# Side-chain swaps in a minibinder against an LTXXQ motif family protein

A surface that mixes arginines with small nonpolar residues poses an awkward chemical problem: covering it strips water from charged groups, which then need new partners. The target, an LTXXQ motif family protein from Nitrobacteraceae, presented such a site to a three-helix minibinder of 72 residues.

Target sequence: MRKTPILLTTAVLLIGTALTGSAGARDRSDRPELTASQMTDQAAARAAQLKADLRLTPEQDKNWPAFEAAVVETWKNQAEQRLAWRNAHAKQPDNVDLIDGMRKEADEQIDRSNAQKKLADAAQPLYNSLDDPQKRRFAAALYRRD

Starting binder sequence: SPDISPEEMLLRVIDVVIRVDNGELSNDESADALSGAYHLLHEYGTEEQVSAMRDVLNRFLDQLDAEEAADA

Backbone model:
Amino acid sequence: MRKTPILLTTAVLLIGTALTGSAGARDRSDRPELTASQMTDQAAARAAQLKADLRLTPEQDKNWPAFEAAVVETWKNQAEQRLAWRNAHAKQPDNVDLIDGMRKEADEQIDRSNAQKKLADAAQPLYNSLDDPQKRRFAAALYRRD
Amino acid sequence: SPDISPEEMLLRVIDVVIRVDNGELSNDESADALSGAYHLLHEYGTEEQVSAMRDVLNRFLDQLDAEEAADA
């Protein structure tokens, strides 16, 4: 039963890091919004961190490129959707009728579902090749709750 | 949801870490909660906060790996 001292020390470090960065979680007040290329670069960096954590064998690494392409696209698209949502909230809602809005939301849900299936298909060969410690890290990185 | 403030986000992350540290959650619950906090920081946090939370998550998972290796 030895869970307590390391995580508590790390929680203090997390608090300290947050205080140094508390002025704005992501500073966007004076800058142009991220470009598609910059969002791709950020998603690629996130994928590289996951790869480093997985410590793949050479055989497992053969499955990485297909997964990487899908997850980078997924994380880039999520960033684009957040930006689009913020931009829409900064504008007055237009006079688009209720039914057109319902269709647009339905189309967006279909697109998200298709993207999730595409990611799952790309991830399957890699995931099947992972051992249990690697699967834990993979699942942690792909957590998808708001 | 983009409607969470940076302060509320940080409080949720700190609360998760404290609950894990206090032994209030099972290992599976702890992994899920820490993963959720890590995801939340990716969406709303700074790069420093993301890096710190990645370290927290990895230390926890390393401890689980060590426990399973000791049982093998």

At each step, a script made swaps in the working design, the best obtained so far, and the variant was compared with it. Every structure and outcome here reflects a computed picture of the interface rather than an experiment.

1. Glu48Lys/Asp62Arg was predicted to diminish binding severely. In the binder's third helix, Asp62 had formed a salt bridge with target Arg137, while Glu48 had only grazed target Thr17. The variant could not be placed reliably on the target. Repulsion between the new arginine and Arg137 was a plausible cause, although the two charge reversals were not tested separately. The starting sequence remained the working design.

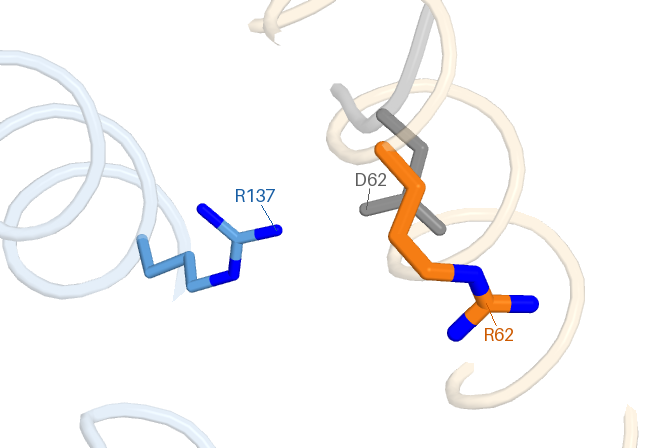
Asp62Arg beside target Arg137, with the old side chain in gray, the new one in orange and the target in blue. Throughout, dashed lines are the polar contacts of just the one model drawn; some don't hold up in repeat predictions, and the text doesn't count them.

2. Ser1Asn/Val20Phe/Ser35Met underperformed in silico and was dropped. The binder's terminal Asn1 gained contact with target Trp85, Phe20 in the first helix reached target Arg2 as well as Leu7, and Met35 in the second lay against target Ala140 and Tyr143, as serine had. However, the binder shifted, and its Leu10, Asp21 and Val56 lost their packing on target Ala18, Leu7 and Thr10, respectively. The added bulk may have forced this movement.

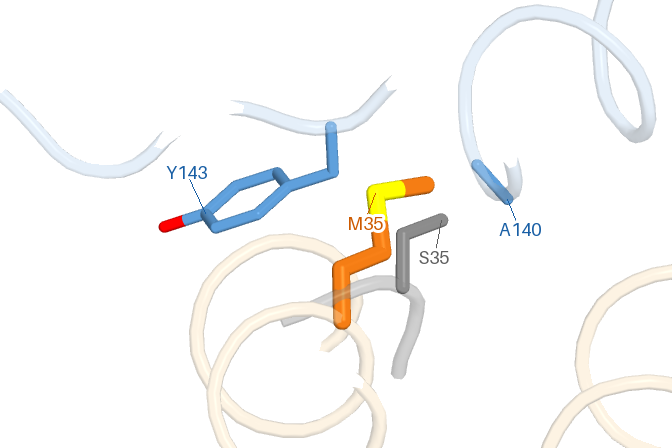
Ser35Met with target Ala140 and Tyr143.

3. Asn27Gln/Gln63Arg left predicted binding essentially unchanged. Binder position 27, in the second helix, lost its hydrogen bond to target Lys3. Position 63, previously at the margin of contact, now bonded to the backbone of that lysine and packed against it and target Thr4. Loss and gain may have cancelled as the pose shifted, and neither swap was kept.

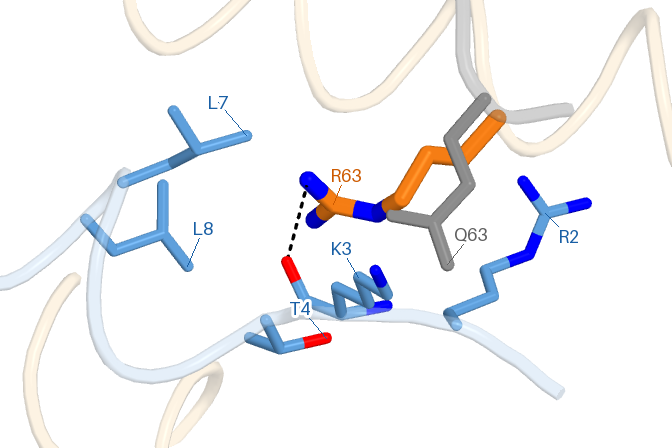
Gln63Arg among target Arg2, Lys3, Thr4, Leu7 and Leu8.

4. His39Asn/His42Asn/Glu43Asp outperformed the working design in silico and replaced it. All three swaps reduced side-chain size on the binder's second helix. His39 had packed on target Tyr143 and bonded to its backbone, whereas Asn39 hydrogen-bonded to target Arg46 and the Ala140 backbone. Position 42 lost its hydrogen bond to Arg46 but still rested against it. Asp43 kept the salt bridge to target Arg82 and added one to Arg46, and binder Tyr44 settled against Arg82. Compact, oxygen-bearing groups seemed to suit these arginines, though no single swap could be credited.

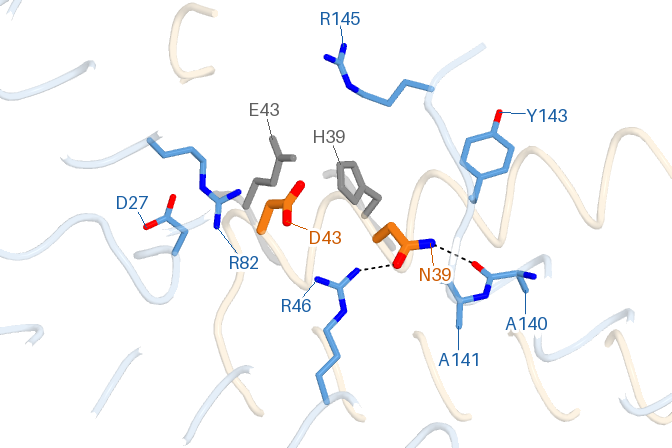
His39Asn and Glu43Asp with target residues including Arg46, Arg82, Ala140 and Tyr143.

5. Gly36Trp/Arg54Val/Asp65Gln underperformed badly in silico, gave no dependable pose and was discarded. On the binder's third helix, Arg54 had hydrogen-bonded to target Gln49 and paired with target Asp53, while Asp65 had paired with target Arg136 and Arg137. Neutral replacements could not form those salt bridges. Tryptophan may also have been too large for the place where binder Gly36 had skimmed target Tyr143.

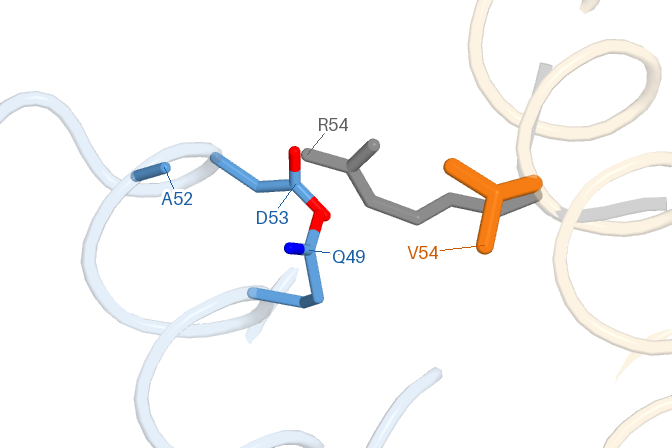
Arg54Val laid onto the earlier pose, near target Gln49, Ala52 and Asp53.

6. With Asn39Tyr/Gln49Met, predicted binding diminished sharply, so the working design stood. Binder Asn39 had linked target Arg46 to the Ala140 backbone, and the binder's own Gln49 had lain against target Leu14. No credible complex emerged. Since methionine can pack against leucine, suspicion fell more on tyrosine, whose large ring probably could not reproduce the amide's bonding geometry.

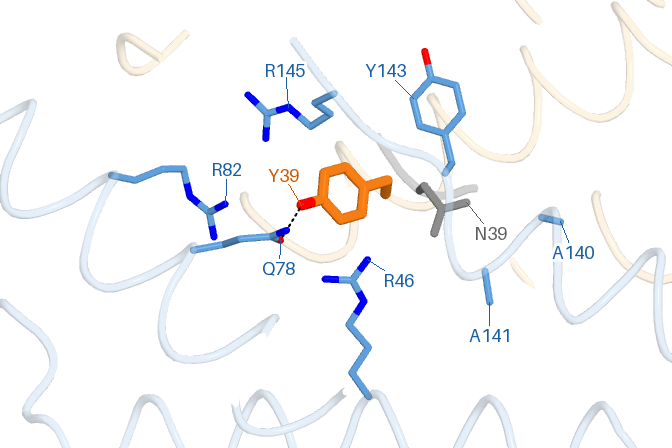
Asn39Tyr amid target Arg46, Arg82, Ala140, Ala141 and Tyr143.

7. Asn27Tyr/Asn42Pro/Arg54Phe was predicted to diminish binding greatly and was rejected. Binder Asn27 had scarcely reached target Arg2, but Asn42 had packed on target Arg46, and proline there risked distorting the second helix because it lacks a backbone amide hydrogen. Phe54 offered no charge to target Asp53. With the variant's placement uncertain, either explanation remained possible.

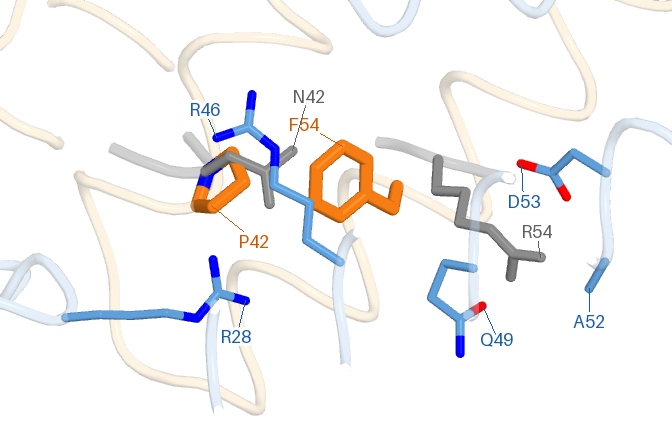
Arg54Phe and Asn42Pro superimposed on the earlier pose, with target Arg46, Gln49 and Asp53.

8. Gly45Ala/Leu64Ile underperformed by a wide margin in silico and was not retained. Binder Ile64 packed on target Arg136, which leucine had only brushed, and position 45 made no steady contact in either form. Yet the pose moved, and binder Asp43 lost its salt bridge to target Arg46. Glycine permits backbone angles that alanine disfavors, so the loop between the second and third helices may have been strained.

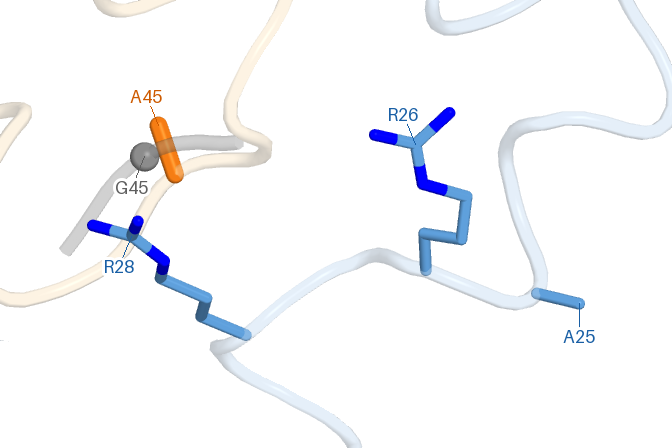
Gly45Ala near target Ala25, Arg26 and Arg28.

9. Asp21Glu/Ser35Thr strongly diminished predicted binding and was set aside. Binder Asp21 had made only glancing contact with target Lys3, Thr4 and Leu7, while Ser35 had sat against target Ala140 and Tyr143. Threonine's branch might have crowded that patch, but the variant had no trustworthy pose, and the earlier contacts did not explain so large a loss.

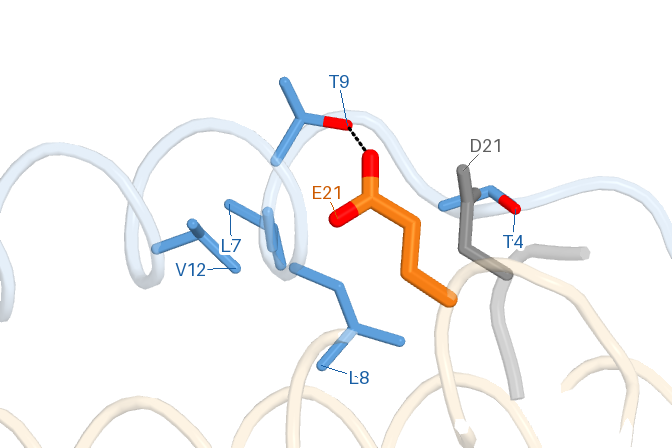
Asp21Glu with target Thr4, Leu7, Leu8, Thr9 and Val12.

10. The Asp43Lys/Arg54Gln/Phe60Ala variant underperformed heavily in silico and went no further. Lysine put a positive charge where binder Asp43 had joined target Arg46 and Arg82, presumably turning attraction into repulsion. Gln54 gave up the charge facing target Asp53, and Ala60 lacked the ring that had packed on target Thr4. Any of these could have accounted for the absence of a well-defined complex.

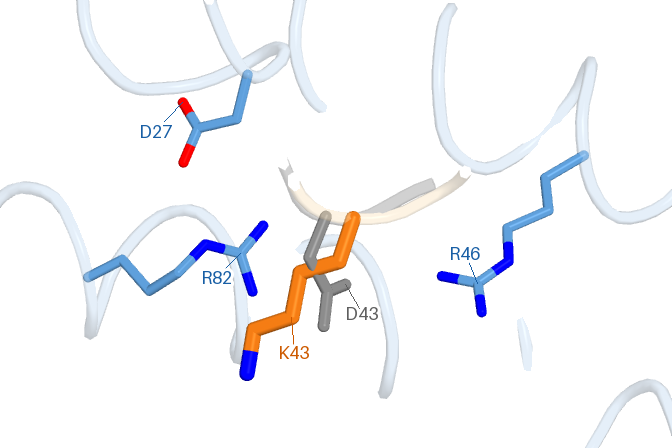
Asp43Lys laid onto the earlier pose, with target Asp27, Arg46 and Arg82.

11. Asp32Pro/Leu61Ser was predicted to diminish binding drastically, and neither swap was kept. Binder Asp32 had rested on target Tyr143, and Leu61 on target Arg137. Proline may have disturbed the second helix, while serine was probably too small and polar to replace leucine against an arginine's hydrocarbon stem. No reliable pose was available to distinguish these effects.

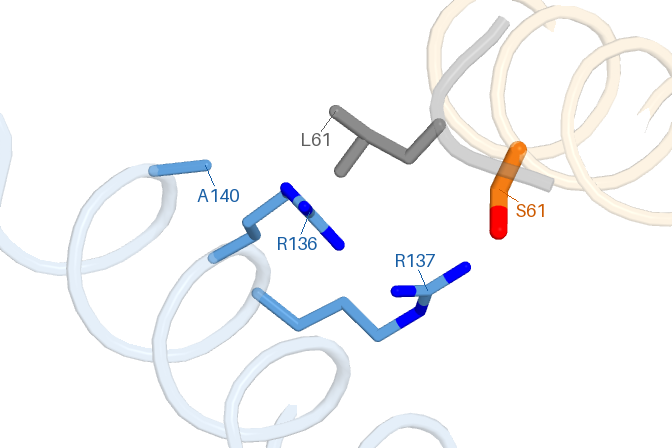
Leu61Ser overlaid on the earlier pose, beside target Arg136, Arg137 and Ala140.

12. Ala31Phe/Gly36Ala was predicted to boost binding, and both second-helix swaps entered the working design. Binder Ala31 had lacked a steady partner, whereas phenylalanine reached target Ala139 and Ala140, whose small side chains could leave room for a ring. Ala36 packed on target Tyr143, which glycine had hardly touched, and may also have steadied the helix. Elsewhere, binder Leu64 gained packing on target Arg136, and Arg54 lost its hydrogen bond to target Gln49. Added nonpolar contact was the likely benefit of the pair.

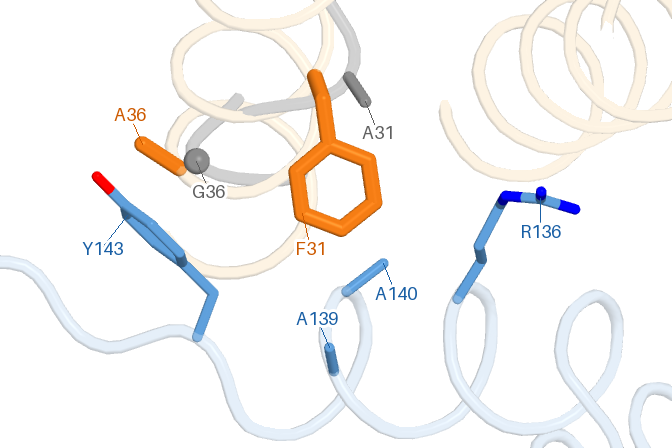
Ala31Phe and Gly36Ala with target Arg136, Ala139, Ala140 and Tyr143.

13. Against this new working design, Asn27Asp/Asn42Arg/Asp43Glu underperformed severely in silico and was discarded, its pose unresolved. Binder Asn27 had made no lasting contact. Asn42 had bonded through its backbone to target Arg26 and packed on target Arg46, so arginine there probably met repulsion. Glu43 kept the charge that had paired with target Arg46 and Arg82 but carried it farther out. Because the starting design had accommodated glutamate, Arg42 seemed the likelier cause.

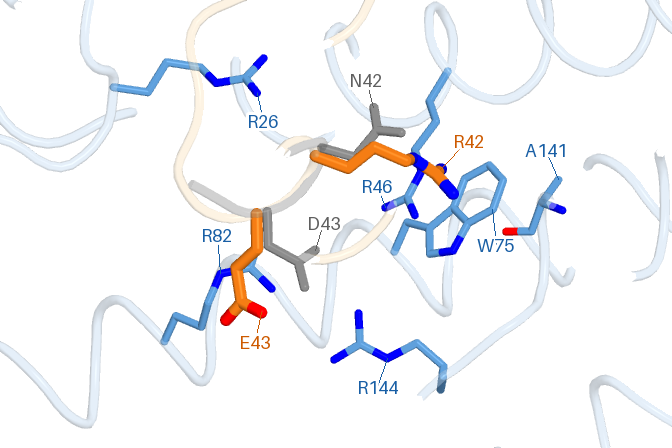
Asp43Glu and Asn42Arg placed on the earlier pose, near target Arg26, Arg46 and Arg82.

14. Predicted binding diminished steeply with Ile14Met/Ala52Leu/Arg54Lys, which was not adopted. Binder Ile14 had lightly touched target Ile15, and binder Ala52 had packed on target Leu14, where a larger residue might not have fitted. Lysine preserved the charge opposite target Asp53 but lacked arginine's reach and flat, multiply hydrogen-bonding head. Without a convincing complex, the loss could not be assigned to one swap.

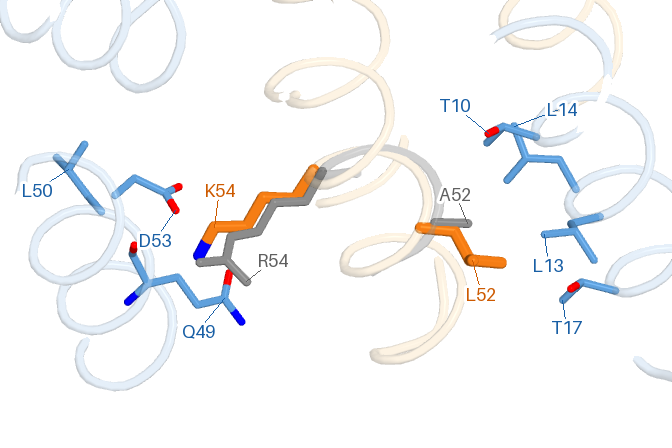
Arg54Lys and Ala52Leu laid onto the earlier pose, with target Leu14, Gln49 and Asp53.

15. Ile14Val/Val50Ile/Arg54Leu also underperformed greatly in silico, leaving the working design intact. Binder Ile14 had been only marginally in contact with target Ile15, as had Val50 with target Arg26 and Gln49, and both swaps were conservative. Leu54, however, could not pair with target Asp53. That offered the simplest, though unproven, reason why no firm pose was found.

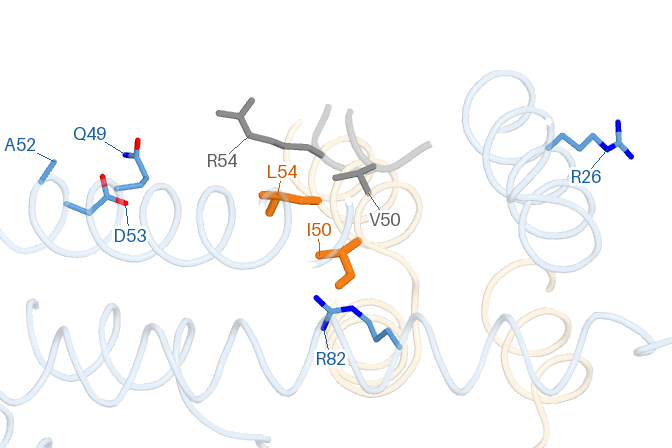
Arg54Leu and Val50Ile near target Arg26, Gln49, Ala52 and Asp53.

16. Asn27Gln/Asp32Ala/Asp43Gly was predicted to diminish binding profoundly and was dropped, with no secure placement on the target. Binder Asn27 had no steady contact to lose, but Ala32 shortened a side chain that had lain on target Tyr143. Gly43 removed the carboxylate shared by target Arg46 and Arg82, and may have loosened the end of the second helix as well.

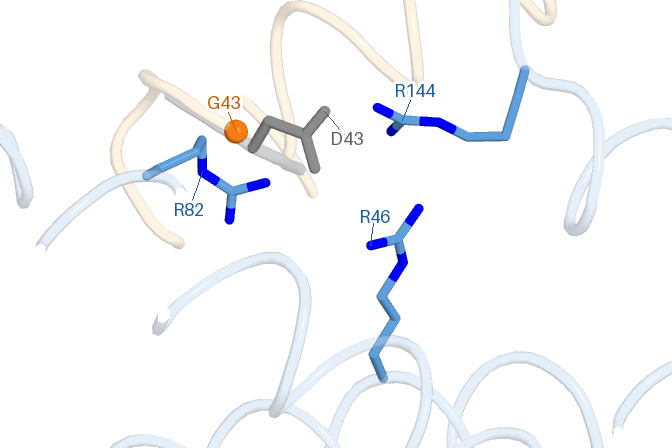
Asp43Gly superimposed on the earlier pose, with target Arg46, Arg82 and Arg144.

17. Asn39Gln/Glu67Gln outperformed the working design in silico, and both swaps were kept. Binder Gln39 retained the hydrogen bonds to target Arg46 and the Ala140 backbone, added one to the Ala141 backbone, and packed against target Tyr143 and Arg145. Position 67, in the third helix, lost its contact with target Met1. The same amide on a longer stem plausibly explained the gain, although that swap was not tested alone.

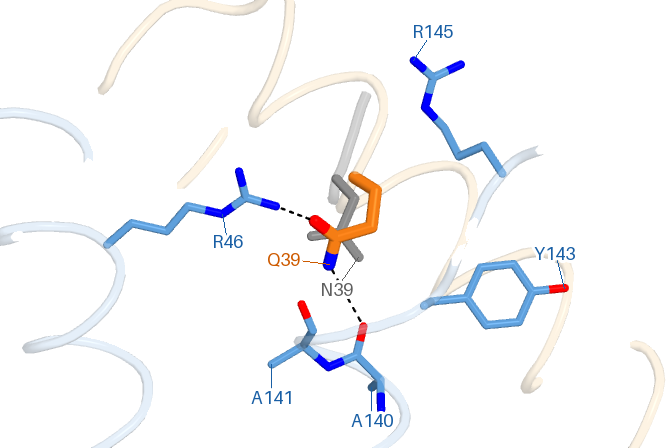
Asn39Gln with target Arg46, Ala140, Ala141, Tyr143 and Arg145.

The design from step 17 was the best overall and far outperformed the starting binder in silico. Its net swaps were Ala31Phe/Gly36Ala/His39Gln/His42Asn/Glu43Asp/Glu67Gln.

Final binder sequence: SPDISPEEMLLRVIDVVIRVDNGELSNDESFDALSAAYQLLNDYGTEEQVSAMRDVLNRFLDQLDAQEAADA

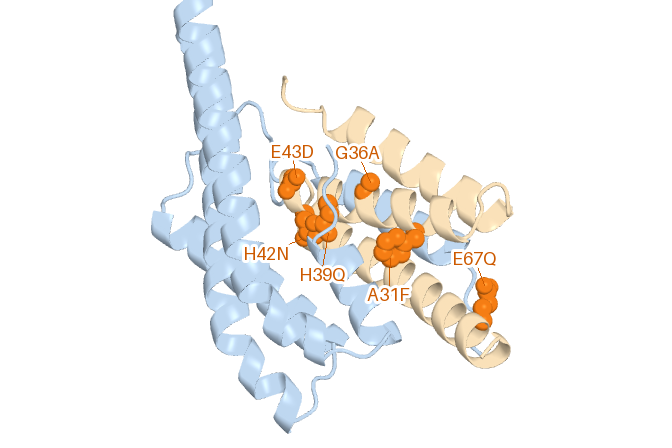
The whole final complex, with the target in pale blue, the binder in pale orange and side chains that differ from the start as orange spheres.

Taken together, the predictions favored an interface carried by the binder's second and third helices. On the second, they favored an amide at 39, preferably glutamine, between target Arg46 and the Ala140 and Ala141 backbone, along with a compact neutral residue at 42. Aspartate suited 43, where it finally paired with target Arg82 and Arg145. The target patch of Ala139, Ala140 and Tyr143 was best matched by phenylalanine at 31, aspartate at 32 and the small serine and alanine at 35 and 36.

On the third helix, the favored designs kept Arg54 and Asn58 opposite target Asp53, leucines at 57, 61 and 64 for packing, and acids at 62 and 65 beside target Arg136 and Arg137. Every replacement of Arg54, even lysine, accompanied a large predicted loss. The predictions also argued against positive charge at binder positions 42, 43 and 62, proline in the second helix, large rings at 36 or 39, and enlargement of Ser35 or Gly45. Because swaps always came in groups, each of these preferences remained an inference.